# Nanobody design against PqqD

The target was bacterial coenzyme PQQ synthesis protein D (PqqD).

Target sequence: MNLNQTVIFVETVFAQKVDGEMVLLDMESENYFGLDEVGTAIWQAMQEYGTLQEVFNALLEQYAVEEEVLKKDLSDFVDKLVESGLVEVKEN

Starting nanobody, numbered sequentially along the chain: QVQLQESGGGLVQPGGSLRLSCAASGFTFSDYFMSWVRQAPGEGREWVSVISPSGGSSYYVDSVKGRFTIARDNVKNTLYLLMDSLKSDDTAVYYCAKIPKLDRDGGSNYWGQGTQVTVSS

This is the structural model for those sequences.
Amino acid sequence: MNLNQTVIFVETVFAQKVDGEMVLLDMESENYFGLDEVGTAIWQAMQEYGTLQEVFNALLEQYAVEEEVLKKDLSDFVDKLVESGLVEVKEN
Amino acid sequence: QVQLQESGGGLVQPGGSLRLSCAASGFTFSDYFMSWVRQAPGEGREWVSVISPSGGSSYYVDSVKGRFTIARDNVKNTLYLLMDSLKSDDTAVYYCAKIPKLDRDGGSNYWGQGTQVTVSS
């Protein structure tokens, strides 16, 4: 993961917030994923901001968390989304 | 080790009702969102409803709102779909699905073999 990257949401993936947590449904691959509270916050920030740098900055301001911990959590989350085919990333 | 076994399908007339059940084992049922998914002949799969781990919140696709009710019993590890006012468009194989957590399970879905619901006059 590179903070200069931008997340591209796959159009066949629907996201629904249920009881404070996100459920992601990929209608094309028929895969389904739940997100915990942290994953939900990251997903929502990615919907609102452009680059991963902007996402990182927004989350850092919103949560009392160490910079290196957030960077690792964000990186791990984005990598899992890419591996699962739920998002793509592009440079710039 | 994850096992989901659907039952309760059958042939029913339009306007009729059915209650689907799904017996779950091999995982901590109460930790997971659960879902019903259906597949009509010649079509892709369509999710129908999802229910939170506690059973306190649920969501439905627009085509079944007000007619279908998802419920769960976390003591018996059983998921239910109560279907009322059935229409011919509801004819499908219905699957019970465990929704994996992206941060825990590696993204693989589990569902059973399904139960056939046929709505025909």

All structures and outcomes here were computed, and none was measured in an experiment.

## CDR3 and the target strand around Gly34

The first design put glutamate in place of Leu102 and tryptophan in place of Asp103 in the binder's CDR3, and its predicted interaction lost strength against the start. Leu102 had rested against target Phe33, Leu35 and Leu81, with a backbone hydrogen bond to Gly34. Replacing Asp103 removed a like charge near target Asp36, but the variant could not be placed reliably. Putting a charge on a hydrophobic patch may have outweighed any relief.

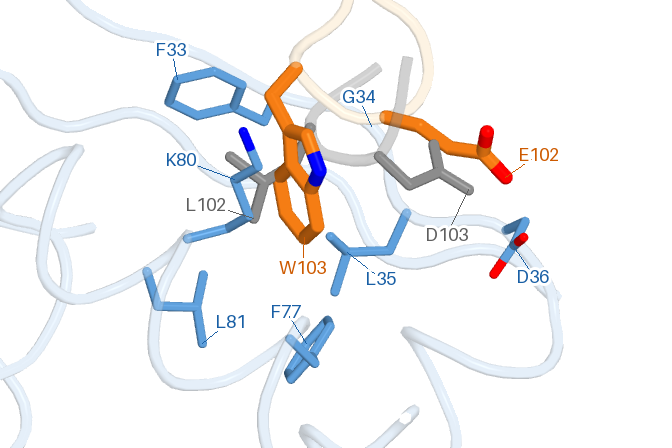
Glutamate in place of Leu102 and tryptophan in place of Asp103, old side chains gray and new orange, with target residues including Phe33, Leu35 and Asp36 in blue. The close-ups each come from a single predicted structure, whose polar contacts are dashed; the text follows the consensus of the predictions, so the two can differ.

CDR3 was next altered by leucine in place of Gly107 and glutamine in place of Asn109, and the modelled grip stayed about the same. Leu107 reached target Phe33, Glu83 and Ser84. Gln109 kept a hydrogen bond to the target's Tyr32 backbone but lost those to Glu30 and Asn31. Gains and losses may have cancelled, and the start remained the working design.

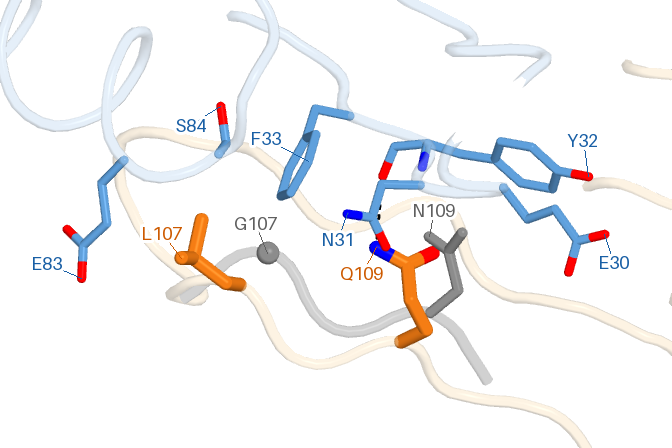
Leucine in place of Gly107 and glutamine in place of Asn109, with target Asn31, Tyr32 and Phe33.

With leucine in place of Ile99 and isoleucine in place of Leu102, the nanobody was predicted to be a poorer binder. Ile99 had lain against target Val23, Tyr32 and Phe33, and Leu102 against the neighbouring hydrophobic patch. No dependable complex emerged. Both mutations preserved hydrophobicity, so shape probably mattered at one or both positions.

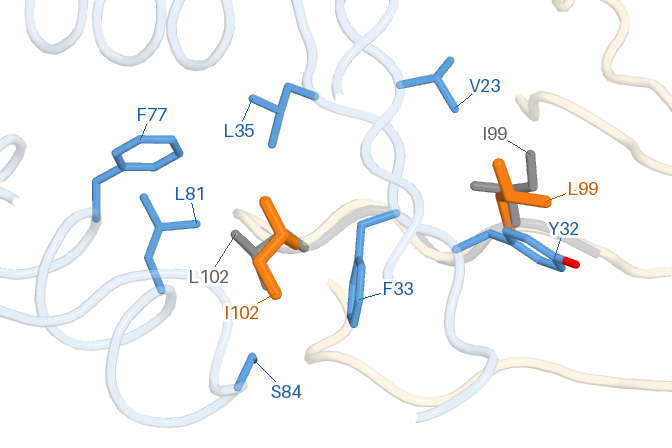
Leucine in place of Ile99 and isoleucine in place of Leu102, with target Val23, Phe33 and Leu81.

## CDR2, its neighbouring loops and the target's acidic residues

Relative to the working design, glycine in place of Ser57 in CDR2 was expected to bind better. Serine had leaned on target Asp19, which glycine only grazed, while binder Ser52 and Ser54 gained hydrogen bonds to that aspartate. Removing the side chain may have let the loop settle around it. The mutation was carried forward.

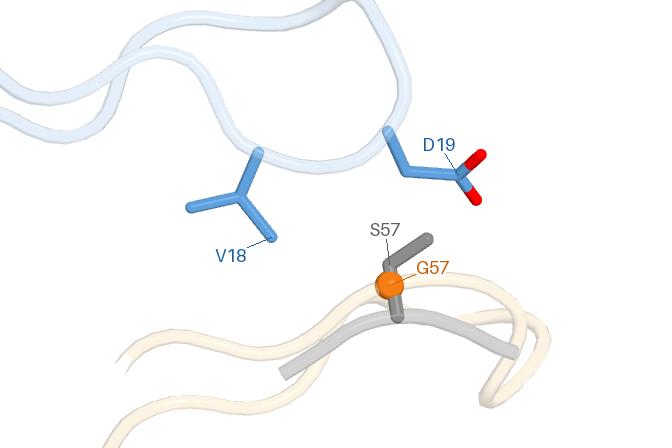
Glycine in place of Ser57, with target Val18 and Asp19.

According to the prediction, leucine in place of Tyr59 in CDR2, with arginine in place of Lys101 in CDR3, improved binding further. Position 59 moved from target Phe14 and Gln16 to Gln16 and Val18, a reasonable partner for an aliphatic side chain. Arg101 only brushed target Gly34 and Asp36, and binder Val50 gained contact with target Val23. Neither mutation could be credited alone, and both joined the working design.

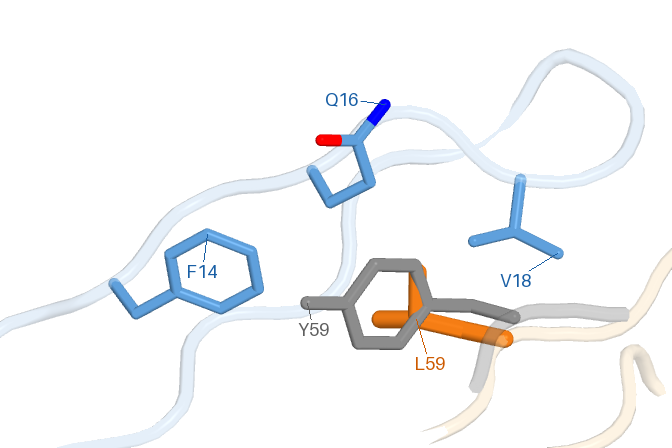
Leucine in place of Tyr59, with target Phe14, Gln16 and Val18.

A design with leucine in place of Phe33 in CDR1 and threonine in place of both Ser52 and Ile99 lost much of its predicted strength. The binder's phenylalanine had spanned target Val18, Glu21, Val23 and Gly34, whereas leucine reached only Val23. Thr99 lost target Val23, and neither Thr52 nor Ser54 hydrogen-bonded to target Asp19. Thinner packing and lost polar contacts could both have contributed.

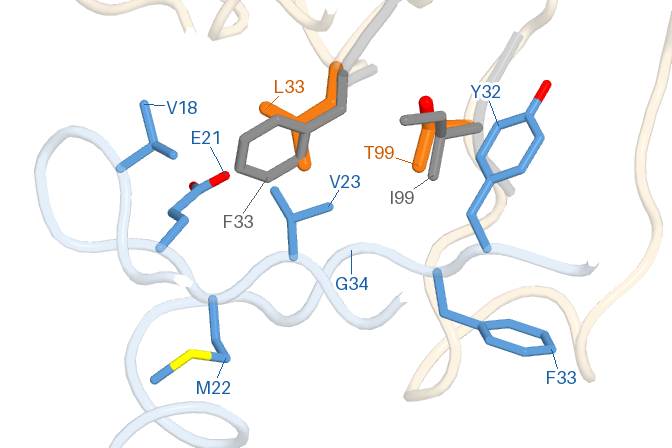
Leucine in place of binder Phe33 and threonine in place of Ile99, with target Val18, Val23 and Tyr32.

CDR2 then received lysine in place of Ser52 and arginine in place of both Ser54 and Gly56, and the computed grip loosened sharply. The serines had hydrogen-bonded to target Asp19, and the variant had no trustworthy placement. Although their charge complemented the aspartate, the long side chains probably did not fit.

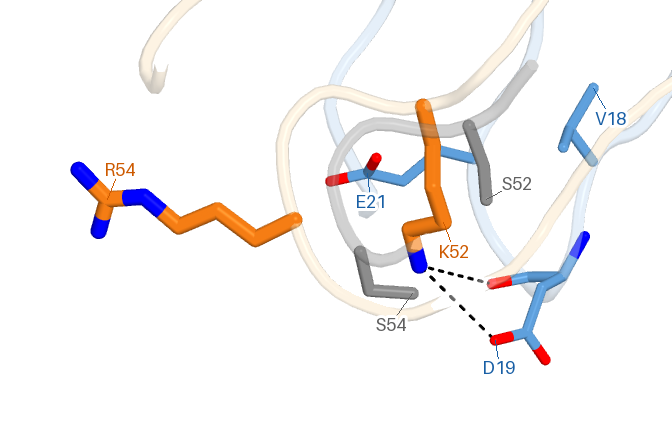
Lysine in place of Ser52 and arginine in place of Ser54, with target Asp19 and Glu21.

The design with glycine in place of Ser54 and arginine in place of Leu102 behaved as a weaker binder in the model. Gly54 gave up the hydrogen bond to target Asp19. Arg102 kept the backbone bond to target Gly34 and formed a salt bridge with Asp36, but left Leu35, Lys80 and Leu81. The new charge pairing apparently did not repay those losses.

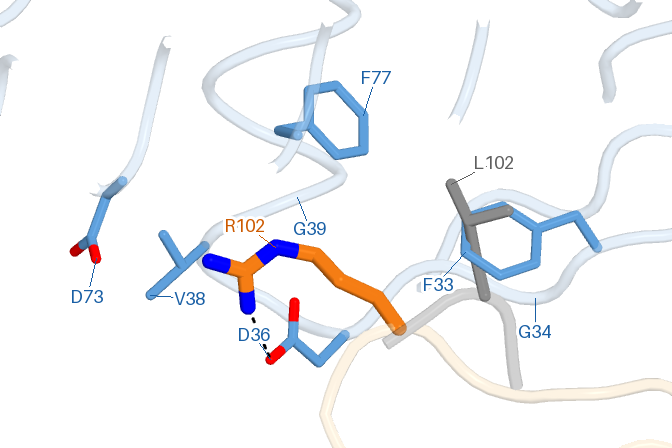
Arginine in place of Leu102, with target Phe33, Asp36 and Phe77.

Tyrosine in place of binder Phe33, with aspartate in place of Gly56, was expected to bind worse than the working design. The tyrosine added a hydrogen bond to the target's Val18 backbone, but Asp56 brought a like charge near target Asp19. Binder Val50 and Ile99 also lost target Val23, so repulsion or disturbed packing may have been responsible.

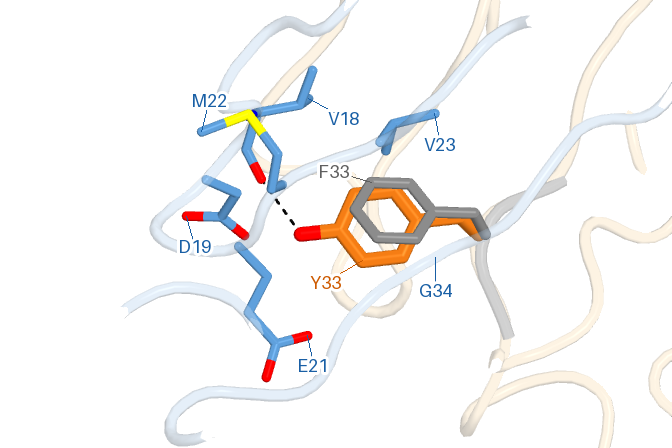
Tyrosine in place of binder Phe33, with target Val18, Glu21 and Val23.

In the prediction, tyrosine in place of Ser52 with histidine in place of Asn109 bound far worse. The original residues had hydrogen-bonded to target Asp19 and Asn31, respectively. The variant's position was too uncertain to assign contacts, though crowding at 52 was again plausible.

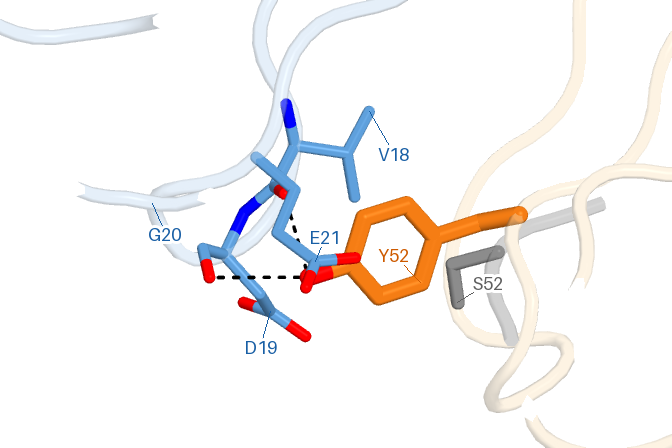
Tyrosine in place of Ser52, with target Val18, Asp19 and Glu21.

With leucine in place of binder Phe33, tyrosine in place of Leu59 and arginine in place of Pro100, the modelled interaction weakened. Leu33 held target Val18 and Val23 but lost Glu21 and Gly34, while Tyr59 traded target Val18 for Phe14. In CDR3, Arg100 retained the backbone bond to target Gly34 and added a hydrogen bond to Asn31. The cost could not be assigned to one mutation.

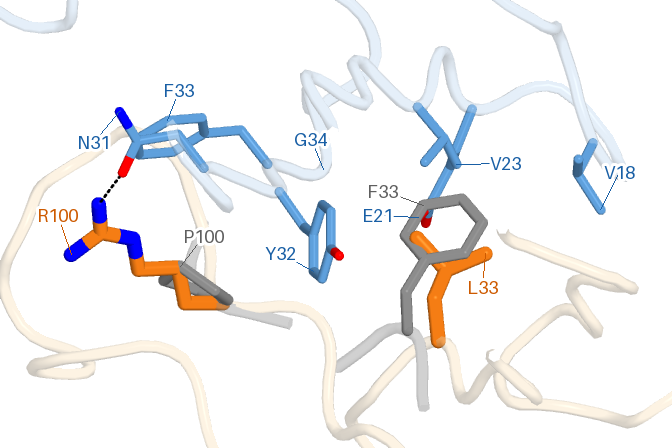
Leucine in place of binder Phe33 and arginine in place of Pro100, with target Val18, Val23 and Asn31.

The binder was next altered only by arginine in place of Ser52, and its predicted grip loosened greatly. Serine had nestled against target Asp19 and hydrogen-bonded to it, whereas arginine yielded no reliable complex. This isolated mutation suggested that small size mattered more here than opposite charge.

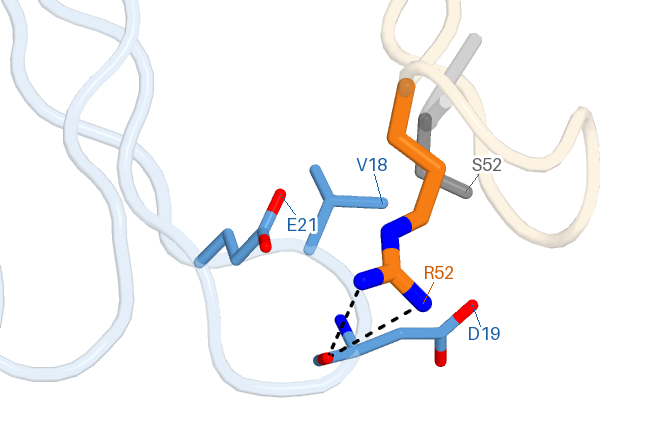
Arginine in place of Ser52, with target Val18, Asp19 and Glu21.

## CDR2 and CDR3 across target Glu21, Tyr32 and Asp36

A design with lysine in place of Pro53, asparagine in place of Gly56 and glutamine in place of Asn109 behaved as an improved binder in the prediction. Pro53 in CDR2 had scarcely reached target Glu21, but lysine formed salt bridges with both Glu21 and Asp36. Asn56 only skimmed target Asp19. Gln109 lay against target Asn31 and hydrogen-bonded to the Tyr32 backbone, and the binder's framework Trp47 also gained a bond to Tyr32. The salt bridges were a plausible cause, although lysine was never tested alone. All three mutations entered the working design.

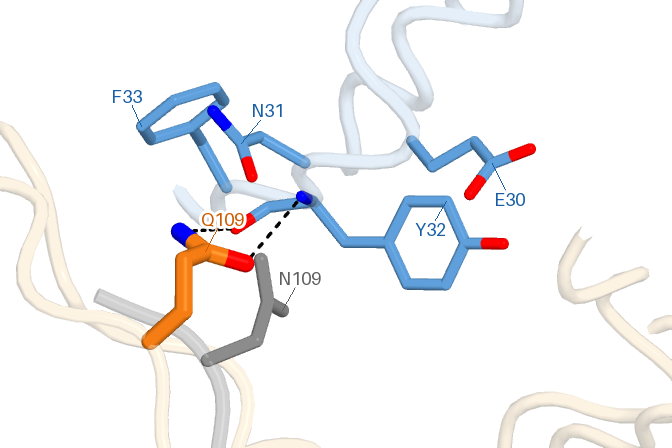
Glutamine in place of Asn109, with target Asn31 and Tyr32.

Relative to that design, isoleucine in place of Val50, serine in place of Gly57 and lysine in place of Pro100 gave about the same expected binding. Ile50 in CDR2 met target Leu25, Ser57 returned to target Asp19, and Lys100 added hydrogen bonds to target Asn31 and Tyr32. However, binder Trp47 lost Tyr32 and Ser52 lost its bond to Asp19, perhaps offsetting the gains. These mutations were not kept.

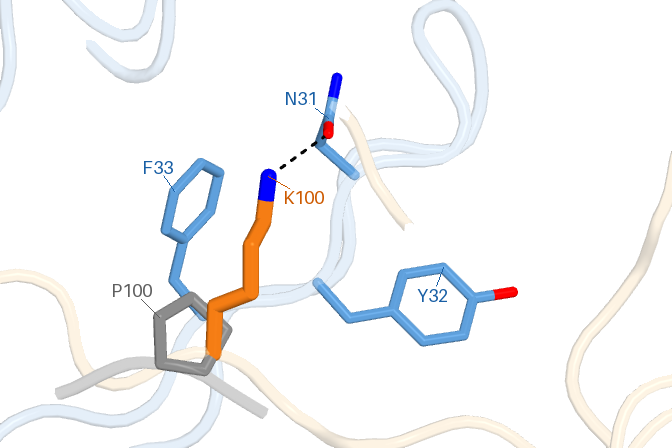
Lysine in place of Pro100, with target Asn31, Tyr32 and Phe33.

According to the model, a design with phenylalanine in place of Leu59, tyrosine in place of Pro100 and leucine in place of Gln109 bound far worse. Phe59 exchanged target Val18 for Phe14. Tyr100 added a backbone bond with target Tyr32, but the nonpolar Leu109 lacked glutamine's hydrogen bond to that residue. Binder Trp47 also lost Tyr32, and Lys53 lost its bridge to target Asp36, suggesting a disturbance beyond the mutated sites.

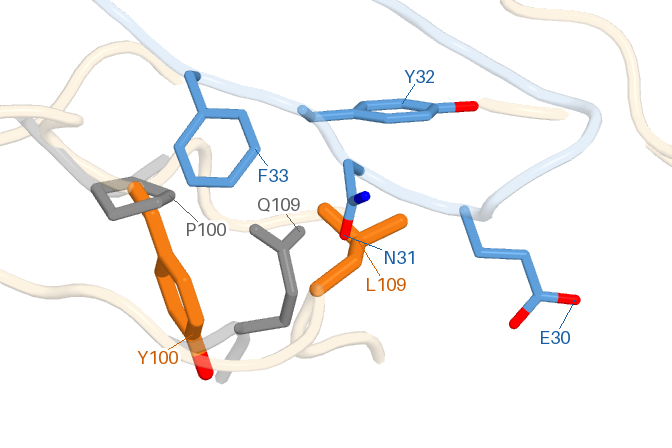
Tyrosine in place of Pro100 and leucine in place of Gln109, with target Tyr32 and Phe33.

Restoring proline in place of Lys53, tyrosine in place of Leu59 and asparagine in place of Gln109 greatly weakened the predicted interaction. Position 53 lost its salt bridges, Tyr59 left target Val18, and Asn109 bonded to the target backbone at Glu30 instead of Tyr32. Binder Asp103 also lost its bond to the target's Asp36 backbone. The replaced residues appeared to matter as a group, with their shares unresolved.

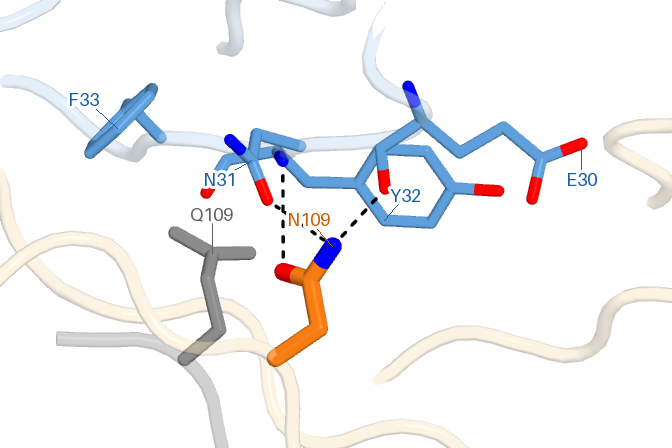
Asparagine in place of Gln109, with target Glu30 and Tyr32.

## The whole interface

The best design overall carried lysine in place of Pro53, asparagine in place of Gly56, glycine in place of Ser57, leucine in place of Tyr59, arginine in place of Lys101 and glutamine in place of Asn109. It was predicted to bind far better than the start, with a confidently modelled interface.

Final sequence: QVQLQESGGGLVQPGGSLRLSCAASGFTFSDYFMSWVRQAPGEGREWVSVISKSGNGSLYVDSVKGRFTIARDNVKNTLYLLMDSLKSDDTAVYYCAKIPRLDRDGGSQYWGQGTQVTVSS

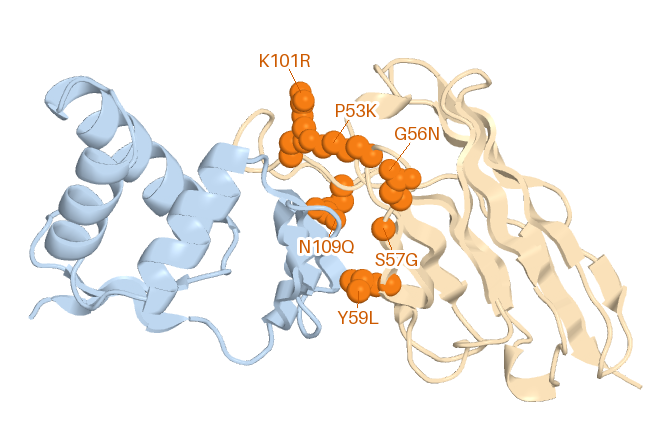
The final complex, with the target pale blue, the binder pale orange and side chains that differ from the start as orange spheres.

The predictions favored hydrophobic cover for the target's strands: binder Phe33 and Leu59 on target Val18, Ile99 on target Val23 and Tyr32, framework Val37 and Trp47 on that same tyrosine, and Pro100 and Leu102 on target Phe33. Positions 100 and 102 also paired their backbones with target Gly34, while Gln109 bonded to the Tyr32 backbone.

Around target Asp19, they favored small residues, with serines at 52 and 54 and glycine at 57. Other acidic sites accepted long, positive side chains: binder Lys53 paired with target Glu21 and Asp36, Arg101 and Arg104 with Asp36, and framework Arg45 with target Glu30.

The clearest thing to avoid was a large side chain at 52. On the less direct evidence of combined mutations, the predictions also disfavored an acid at 56, an aromatic ring at 59, and replacing binder Phe33, Ser54, Ile99 or Leu102.